# Fitting an antibody Fv to a DNA starvation/stationary phase protection protein

A helical phenylalanine, surrounded by antibody side chains, sits at the heart of this site. It belongs to the target, the DNA starvation/stationary phase protection protein of a Planctomycetota bacterium. Every structure here is modelled, and every verdict on binding comes from a prediction rather than a measurement.

Target sequence: MRQQPLDQDLAALLADYQVLYMKLRGYHWTVTGPLFFGLHAKFEELYDEAAEKVDALAERLAARGARPPVTLREQLALARLKEDAGQPSANDMVRNVATDLETLNVSLRALEQAATRAGDAATQNLVQGYADGQEKTIWMLRAFLHG

Starting Fv: VH: EVQLQESGPSLVKPSQTLSLTCSVTGDSITSGAWSWIRKFPGNKLEYMGYIYYRGETYYHPSLKSRISITRDTSKNQHYLQLSSVTTEDTATYYCANVYFTYWGEGTLVTVSA VL: DIVLTQSPATLSVTPGDSVSLSCRASQSVFSFFHWYQQKSHESPRLLIKYAKKLESGIPSRFSGSGSGTDFTLSINSVETEDFGMYFCQQFFLLPVTFGGGTKLEIK

Predicted starting complex, target first:
């Protein structure tokens, strides 16, 4: 079955969370500095959350009758977030994650509107929950930069 | 499961170097960070520093001139050296993992003449 | 350095009493905060991680609350095995710091 526009948006969002997941894992492995223990733990918490979102989005696609992207090559091609091949400072890691979450919130709001137009309450609920949680996370990450 | 065990001399003379070993089983010291903490008489705990899996270290500023944390990945051990000790360094010394979920049993080191 | 102030320094109770131990941080540590028990001649035992999460294998009579600067460890119906020292720890900002401890002792 040909994917609907909503299915294409869900697949891209899944791919974005996969990129974010790997970025957060890399930051978890490499972070140093005065906030080491807090950030080491926080990046792990966030990548666990990203992994759960990838799974939930894949299952939402399947429930809609669409196939999720299942290879890393396909996911990288769909993702709008970029990998980080650099060696950012701890503060830059925090900024990069906050920026990515802000970018994702734009996508989540657009997807929520598309789900409403399609009468897909399950997708609408899912993406609203993600956006609400990420707003709190962005606020906390910005507090780390000022603390 | 992860187990940590401190070892080394229990008595050190003032002005000498205190040297301790933390032996780790059930996990690799090439993963995470590995910390040293000490508890003074009177139950005051002091964080001393860590060694990170890539070999970078952090030292408490008050100890920075006297402390060295190193490792031997082939033996899965990390080491604490504290130079120029005084009686104020008498304490029970612990090692711990990055999450502070596993602690060694501790080893009492007394600094006296 | 972030100072953690524990109160009271000593708490004398009878088994079966319910108690609360306080730890106050000199600045926000968010939830990067642990509670430990330490009995004589033993290493610290993690009780509550991230301010509120009960560590595996710890009895449910222990609970943690608070975030930011004010933290509480609660023990519902103290048992004889609970007597000993209790420490709080922050790991938000290096250096990692600990509270001065609360001694829980039999009345």
């Amino acid at each position: 079955m040909r994917q609907q526009p909503l299915d294409q948006d869900l697949a891209a969002l899944l791919a974005d969370y996969q990129v974010l997941y790997m970025k957060l894992r890399g930051y978890h492995w490499t972070v140093t500095g005065p906030l080491f223990f807090g950030l080491h733990a926080k990046f792990e918490e966030l990548y666990d959350e990203a992994a759960e979102k990838v799974d939930a989005l894949a299952e939402r696609l399947a429930a809609r009758g669409a196939r999720p992207p299942v290879t890393l090559r396909e996911q990288l091609a769909l993702a709008r977030l970029k990998e980080d091949a650099g060696q950012p400072s701890a503060n830059d890691m925090v900024r990069n994650v906050a920026t990515d979450l802000e970018t994702l919130n734009v996508s989540l709001r657009a997807l929520e509107q598309a789900a409403t137009r399609a009468g897909d309450a399950a997708t609408q609920n899912l993406v609203q929950g993600y956006a609400d949680g990420q707003e709190k996370t962005i606020w906390m990450l910005r507090a780390f930069l000022h603390g | 499961e992860v187990q940590l065990q401190e070892s080394g001399p229990s008595l050190v003379k003032p002005s000498q170097t205190l040297s301790l070993t933390c032996s780790v089983t059930g996990d690799s010291i090439t993963s995470g960070a590995w910390s040293w903490i000490r508890k003074f008489p009177g139950n005051k705990l002091e964080y001393m520093g860590y060694i990170y899996y890539r070999g970078e270290t952090y030292y408490h500023p008050s100890l920075k001139s006297r402390i060295s944390i190193t490792r031997d990945t082939s033996k899965n051990q990390h080491y604490l050296q504290l130079s120029s000790v005084t009686t104020e360094d008498t304490a029970t010394y612990y090692c711990a993992n990055v999450y502070f979920t596993y602690w060694g049993e501790g080893t009492l080191v007394t600094v006296s003449a | 350095d972030i100072v953690l102030t524990q109160s009271p320094a000593t708490l004398s109770v009878t088994p079966g009493d319910s108690v609360s131990l306080s730890c106050r941080a000199s600045q926000s540590v968010f939830s990067f905060f642990h509670w430990y028990q330490q009995k004589s001649h033993e290493s610290p035992r993690l009780l509550i991680k991230y301010a509120k999460k009960l560590e595996s294998g710890i009895p449910s009579r222990f609970s943690g609350s608070g975030s930011g600067t004010d933290f509480t460890l609660s023990i519902n119906s103290v048992e004889t095995e609970d007597f000993g020292m209790y420490f709080c720890q922050q790991f938000f900002l290096l250096p990692v710091t600990f509270g001065g401890g609360t001694k829980l002792e039999i009345k």

Numbering runs sequentially along each chain. Antibody residues are marked heavy or light, and all others belong to the target.

That phenylalanine is F37. At the start it meets heavy Y47, Y50, V98 and F100 and light F91, L94 and V96. The heavy chain also reaches H28, W29, F36 and E44, while the light chain covers P34, L35, G38, A41, A143 and F144. Each round is compared with the template, the best design so far.

## Round 1: heavy F100L

What happens when leucine replaces this CDR-H3 phenylalanine?

Prediction: The effect is strongly negative. Heavy F100 rests against F37, and with leucine the complex has no reliable modelled arrangement. Leucine is hydrophobic too, but may lack the broad, flat face needed here. The template stays.

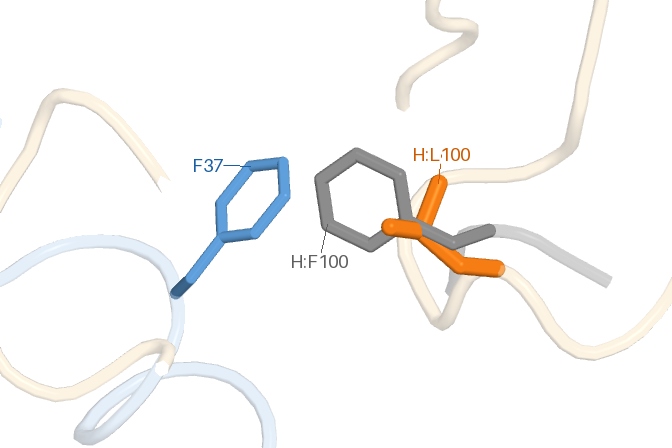
Heavy F100L beside target F37, with the old side chain in gray, the new one in orange and target residues in blue. Dashes in these pictures mark polar contacts in a single prediction; the text follows the consensus of the predictions, so the two can differ.

## Round 2: heavy A33I and S35K

How does CDR-H1 respond to an isoleucine and a lysine together?

Prediction: The pair ranks far worse and is dropped. Heavy A33 lies against F36 and heavy S35 grazes F37, but the variant cannot be placed with confidence. Crowding or a buried charge could be responsible, and the two substitutions cannot be judged separately.

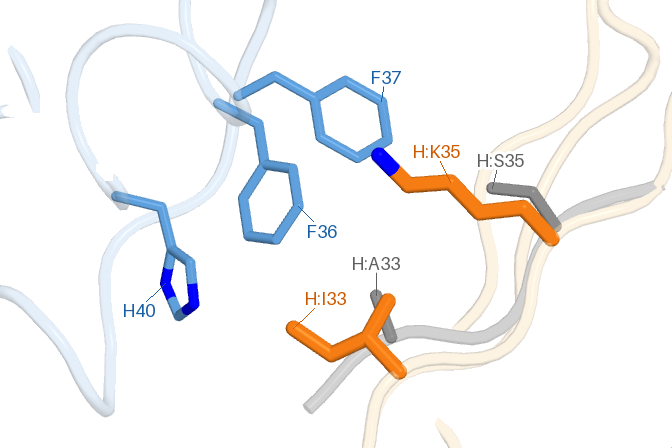
Heavy A33I and S35K, laid onto the earlier design's pose, with target F36, F37 and H40.

## Round 3: heavy A33Y

What does tyrosine alone do at this CDR-H1 position?

Prediction: It is computed to be highly unfavorable. Alanine's contact with F36 gives way to an uncertain pose. Both larger residues tried here accompany a steep decline, suggesting little room beside F36. The template keeps alanine.

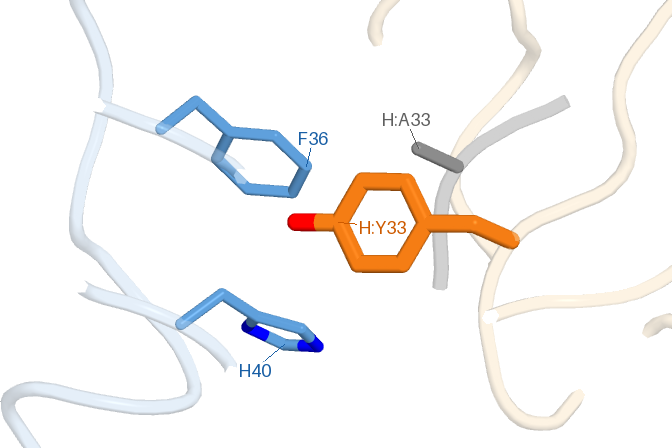
Heavy A33Y with target F36 and H40.

## Round 4: heavy-chain neighbor light F91L

How does leucine fare at this CDR-L3 position?

Prediction: The ranking is about the same. Light L91 contacts F37 just as the phenylalanine does, so hydrophobic contact without a ring appears sufficient on this side. With no gain, the template is unchanged.

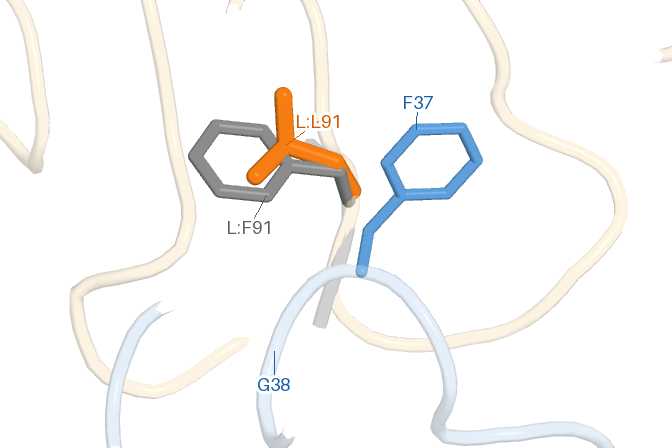
Light F91L with target F37 and G38.

## Round 5: heavy F100I

What if this CDR-H3 position takes isoleucine?

Prediction: The variant ranks far worse. As with leucine, the template's contact with F37 is replaced by no dependable pose. Two aliphatic residues giving the same result suggest that the ring's size or shape matters, and heavy F100 stays.

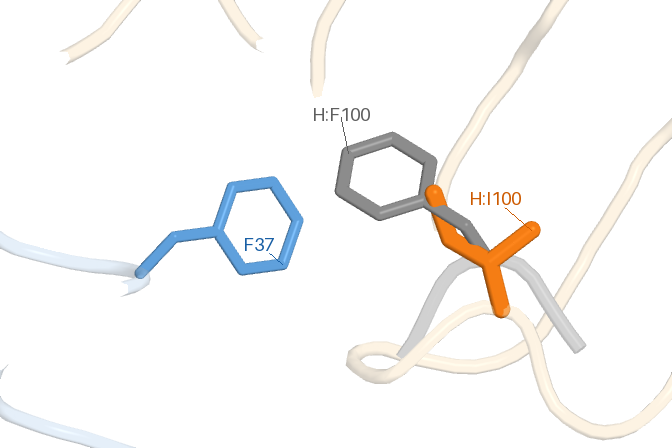
Heavy F100I with target F37.

## Round 6: light L93F

What follows from putting a ring at this CDR-L3 position?

Prediction: The effect is sharply negative. Light L93 sits against P34 in a target loop, whereas the phenylalanine variant has no convincing placement. A rigid ring may fit poorly there, though no new contacts are available to show it. Leucine is retained.

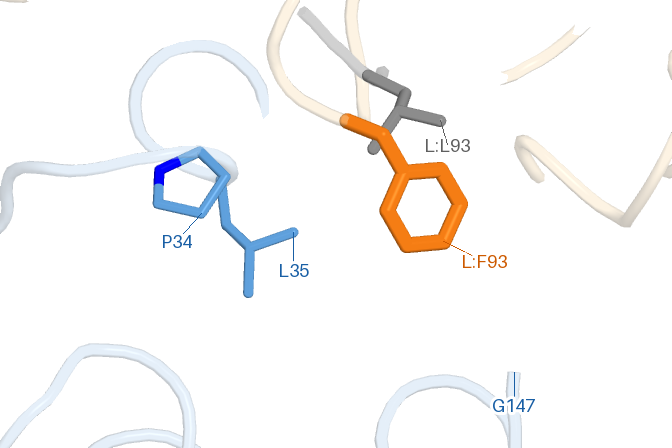
Light L93F with target P34, L35 and G147.

## Round 7: heavy V98T

What comes of exchanging a methyl for a hydroxyl in CDR-H3?

Prediction: The effect is positive. Heavy V98 packs against F36 and F37, while the similarly shaped threonine only brushes F37 and H40. Elsewhere, heavy Y99 gains contact with A41 and a hydrogen bond to its backbone, light F30 reaches M140, and light Y50 loses A41.

Since the substituted residue itself touches less, the benefit may come from its neighbors settling differently. Heavy V98T enters the template.

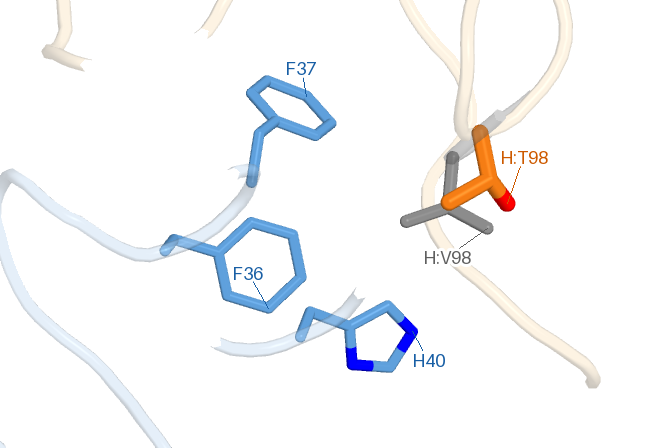
Heavy V98T with target F36, F37 and H40.

## Round 8: heavy I29V and E56R

How do a smaller CDR-H1 residue and a CDR-H2 charge reversal fare together?

Prediction: The combination ranks better. Neither isoleucine nor valine at heavy 29 holds a steady target contact. Heavy E56 has none either, but arginine lies against T32, while heavy Y52 loses a hydrogen bond to H40.

Arginine's reach toward the target loop is a plausible contributor, but neither substitution is tested alone. Both are carried forward.

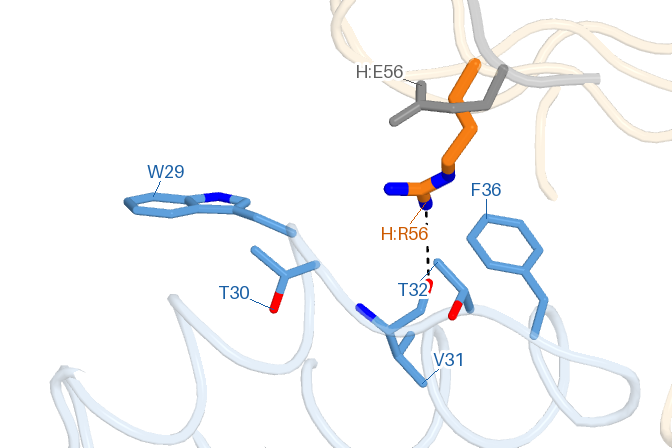
Heavy E56R with target W29, T30, V31, T32 and F36.

## Round 9: light F30M

What does methionine do in place of this CDR-L1 ring?

Prediction: The effect is roughly neutral. Both residues cover A143 and F144, so a flexible hydrophobic chain seems to serve this helical patch about as well. The template keeps light F30.

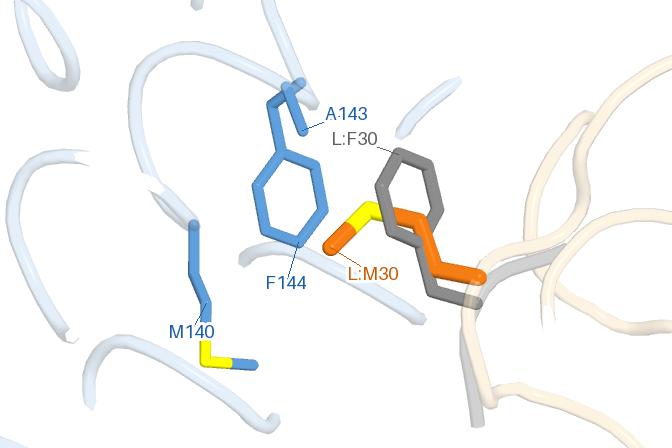
Light F30M with target M140, A143 and F144.

## Round 10: heavy S31R

How does an added positive charge in CDR-H1 rank?

Prediction: It ranks about level with the template. Neither serine nor arginine makes steady contact with the target, which probably explains the indifference. The substitution is not adopted.

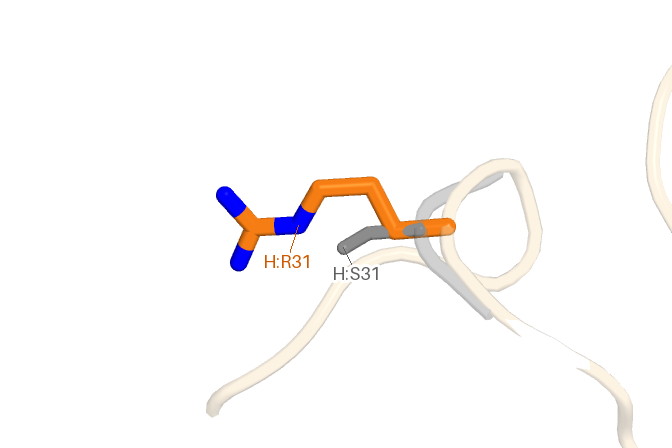
Heavy S31R, with no target residue close enough to be drawn.

## Round 11: light L94F

What happens when this CDR-L3 leucine becomes phenylalanine?

Prediction: The substitution is computed to be unfavorable. Both residues touch P34 and form a backbone-to-backbone hydrogen bond with it, but only leucine also packs against F37. Its branched shape probably bridges the two better, and it remains in the template.

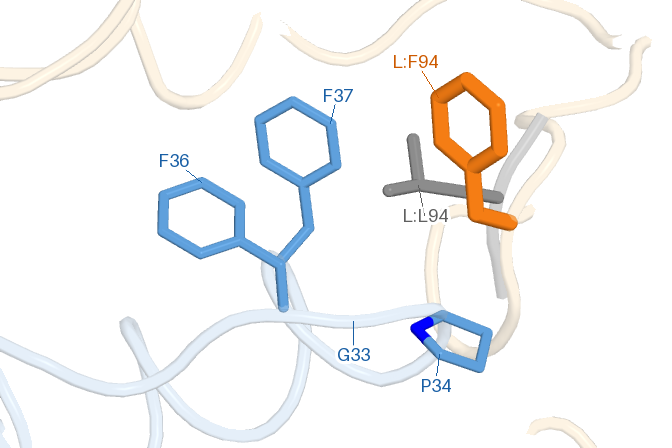
Light L94F with target G33, P34, F36 and F37.

## Round 12: light F92W

What does a larger ring system do at this CDR-L3 position?

Prediction: It is computed to be favorable. Phenylalanine contacts L35 and F144, and tryptophan keeps both while adding G38 and L39. Glycine has no side chain, which plausibly leaves room for the broad indole to cover more of this nonpolar surface. Light F92W joins the template.

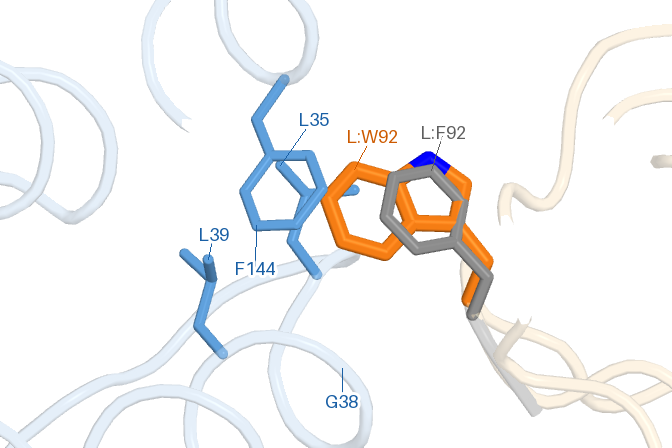
Light F92W with target L35, G38, L39 and F144.

## Round 13: heavy Y50Q and light F30R

What results from glutamine in CDR-H2 together with arginine in CDR-L1?

Prediction: The design ranks far worse. Heavy Y50 packs against F36 and F37, which glutamine scarcely reaches. Light F30 covers A143 and F144, whereas arginine finds no steady partner.

The pose also shifts. Heavy Y52 loses its hydrogen bonds to the H28 and W29 backbone and its contact with H40. It picks up T32, while heavy Y99 and light F32 meet F37. Polar side chains probably suit these hydrophobic patches poorly, but the blame cannot be divided. Neither substitution is kept.

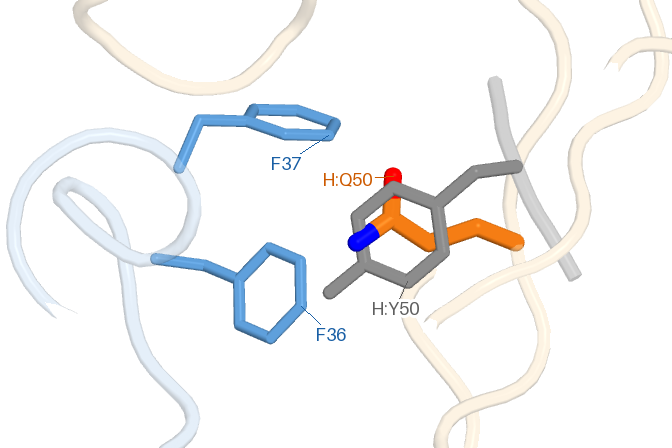
Heavy Y50Q with target F36 and F37.

## Round 14: heavy R56L

How does leucine compare with the CDR-H2 arginine?

Prediction: The ranking hardly moves. In the current template, heavy R56 lies against T32 and hydrogen-bonds to the V31 backbone, while leucine only skims T32. Those arginine contacts therefore seem dispensable, a reason for caution in crediting them for round 8. The template stands.

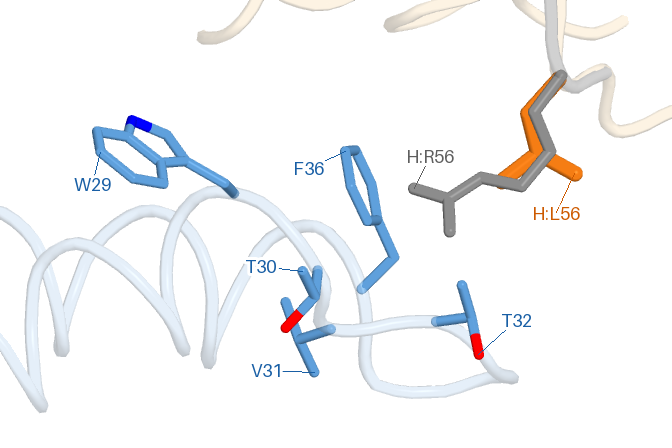
Heavy R56L with target W29, T30, V31, T32 and F36.

## The resulting design

The best design comes from round 12 and carries heavy I29V, E56R and V98T with light F92W. It is predicted to rank far better than the start, with a confidently modelled interface.

Final Fv: VH: EVQLQESGPSLVKPSQTLSLTCSVTGDSVTSGAWSWIRKFPGNKLEYMGYIYYRGRTYYHPSLKSRISITRDTSKNQHYLQLSSVTTEDTATYYCANTYFTYWGEGTLVTVSA VL: DIVLTQSPATLSVTPGDSVSLSCRASQSVFSFFHWYQQKSHESPRLLIKYAKKLESGIPSRFSGSGSGTDFTLSINSVETEDFGMYFCQQFWLLPVTFGGGTKLEIK

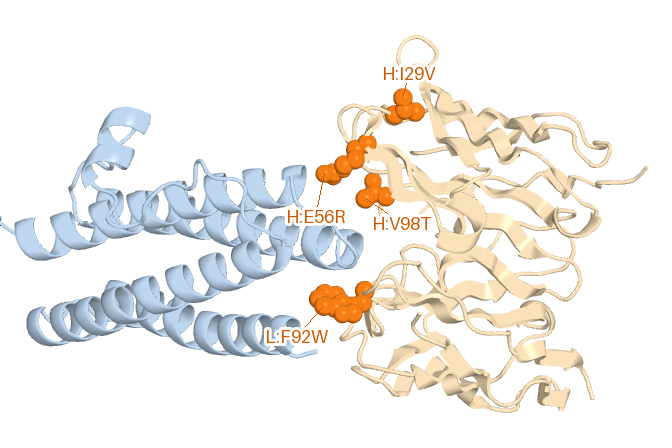
The whole final complex, with the target in pale blue, the antibody in pale orange and side chains that differ from the start as orange spheres.

## What this target wants from a binder

The predictions favor a close hydrophobic enclosure around F36 and F37. That means an aromatic ring at heavy 100, a small residue at heavy 33, and retaining the tyrosines at heavy 47 and 50 along with light V96. Light 91 accepts phenylalanine or leucine, while heavy 98 does better with threonine than valine.

Leucines at light 93 and 94 suit P34, and tryptophan at light 92 suits the surface formed by L35, G38, L39 and F144. Phenylalanine or methionine at light 30 covers A143 and F144. The modelled polar anchors, never substituted here, are heavy Y52 at the H28 and W29 backbone and heavy Y99 at E44 and the H40 and A41 backbone. Heavy 31 and 56 appear more permissive.

The predictions argue against enlarging heavy 33, putting leucine or isoleucine at heavy 100, placing phenylalanine at light 93 or 94, and making heavy 50 and light 30 polar together.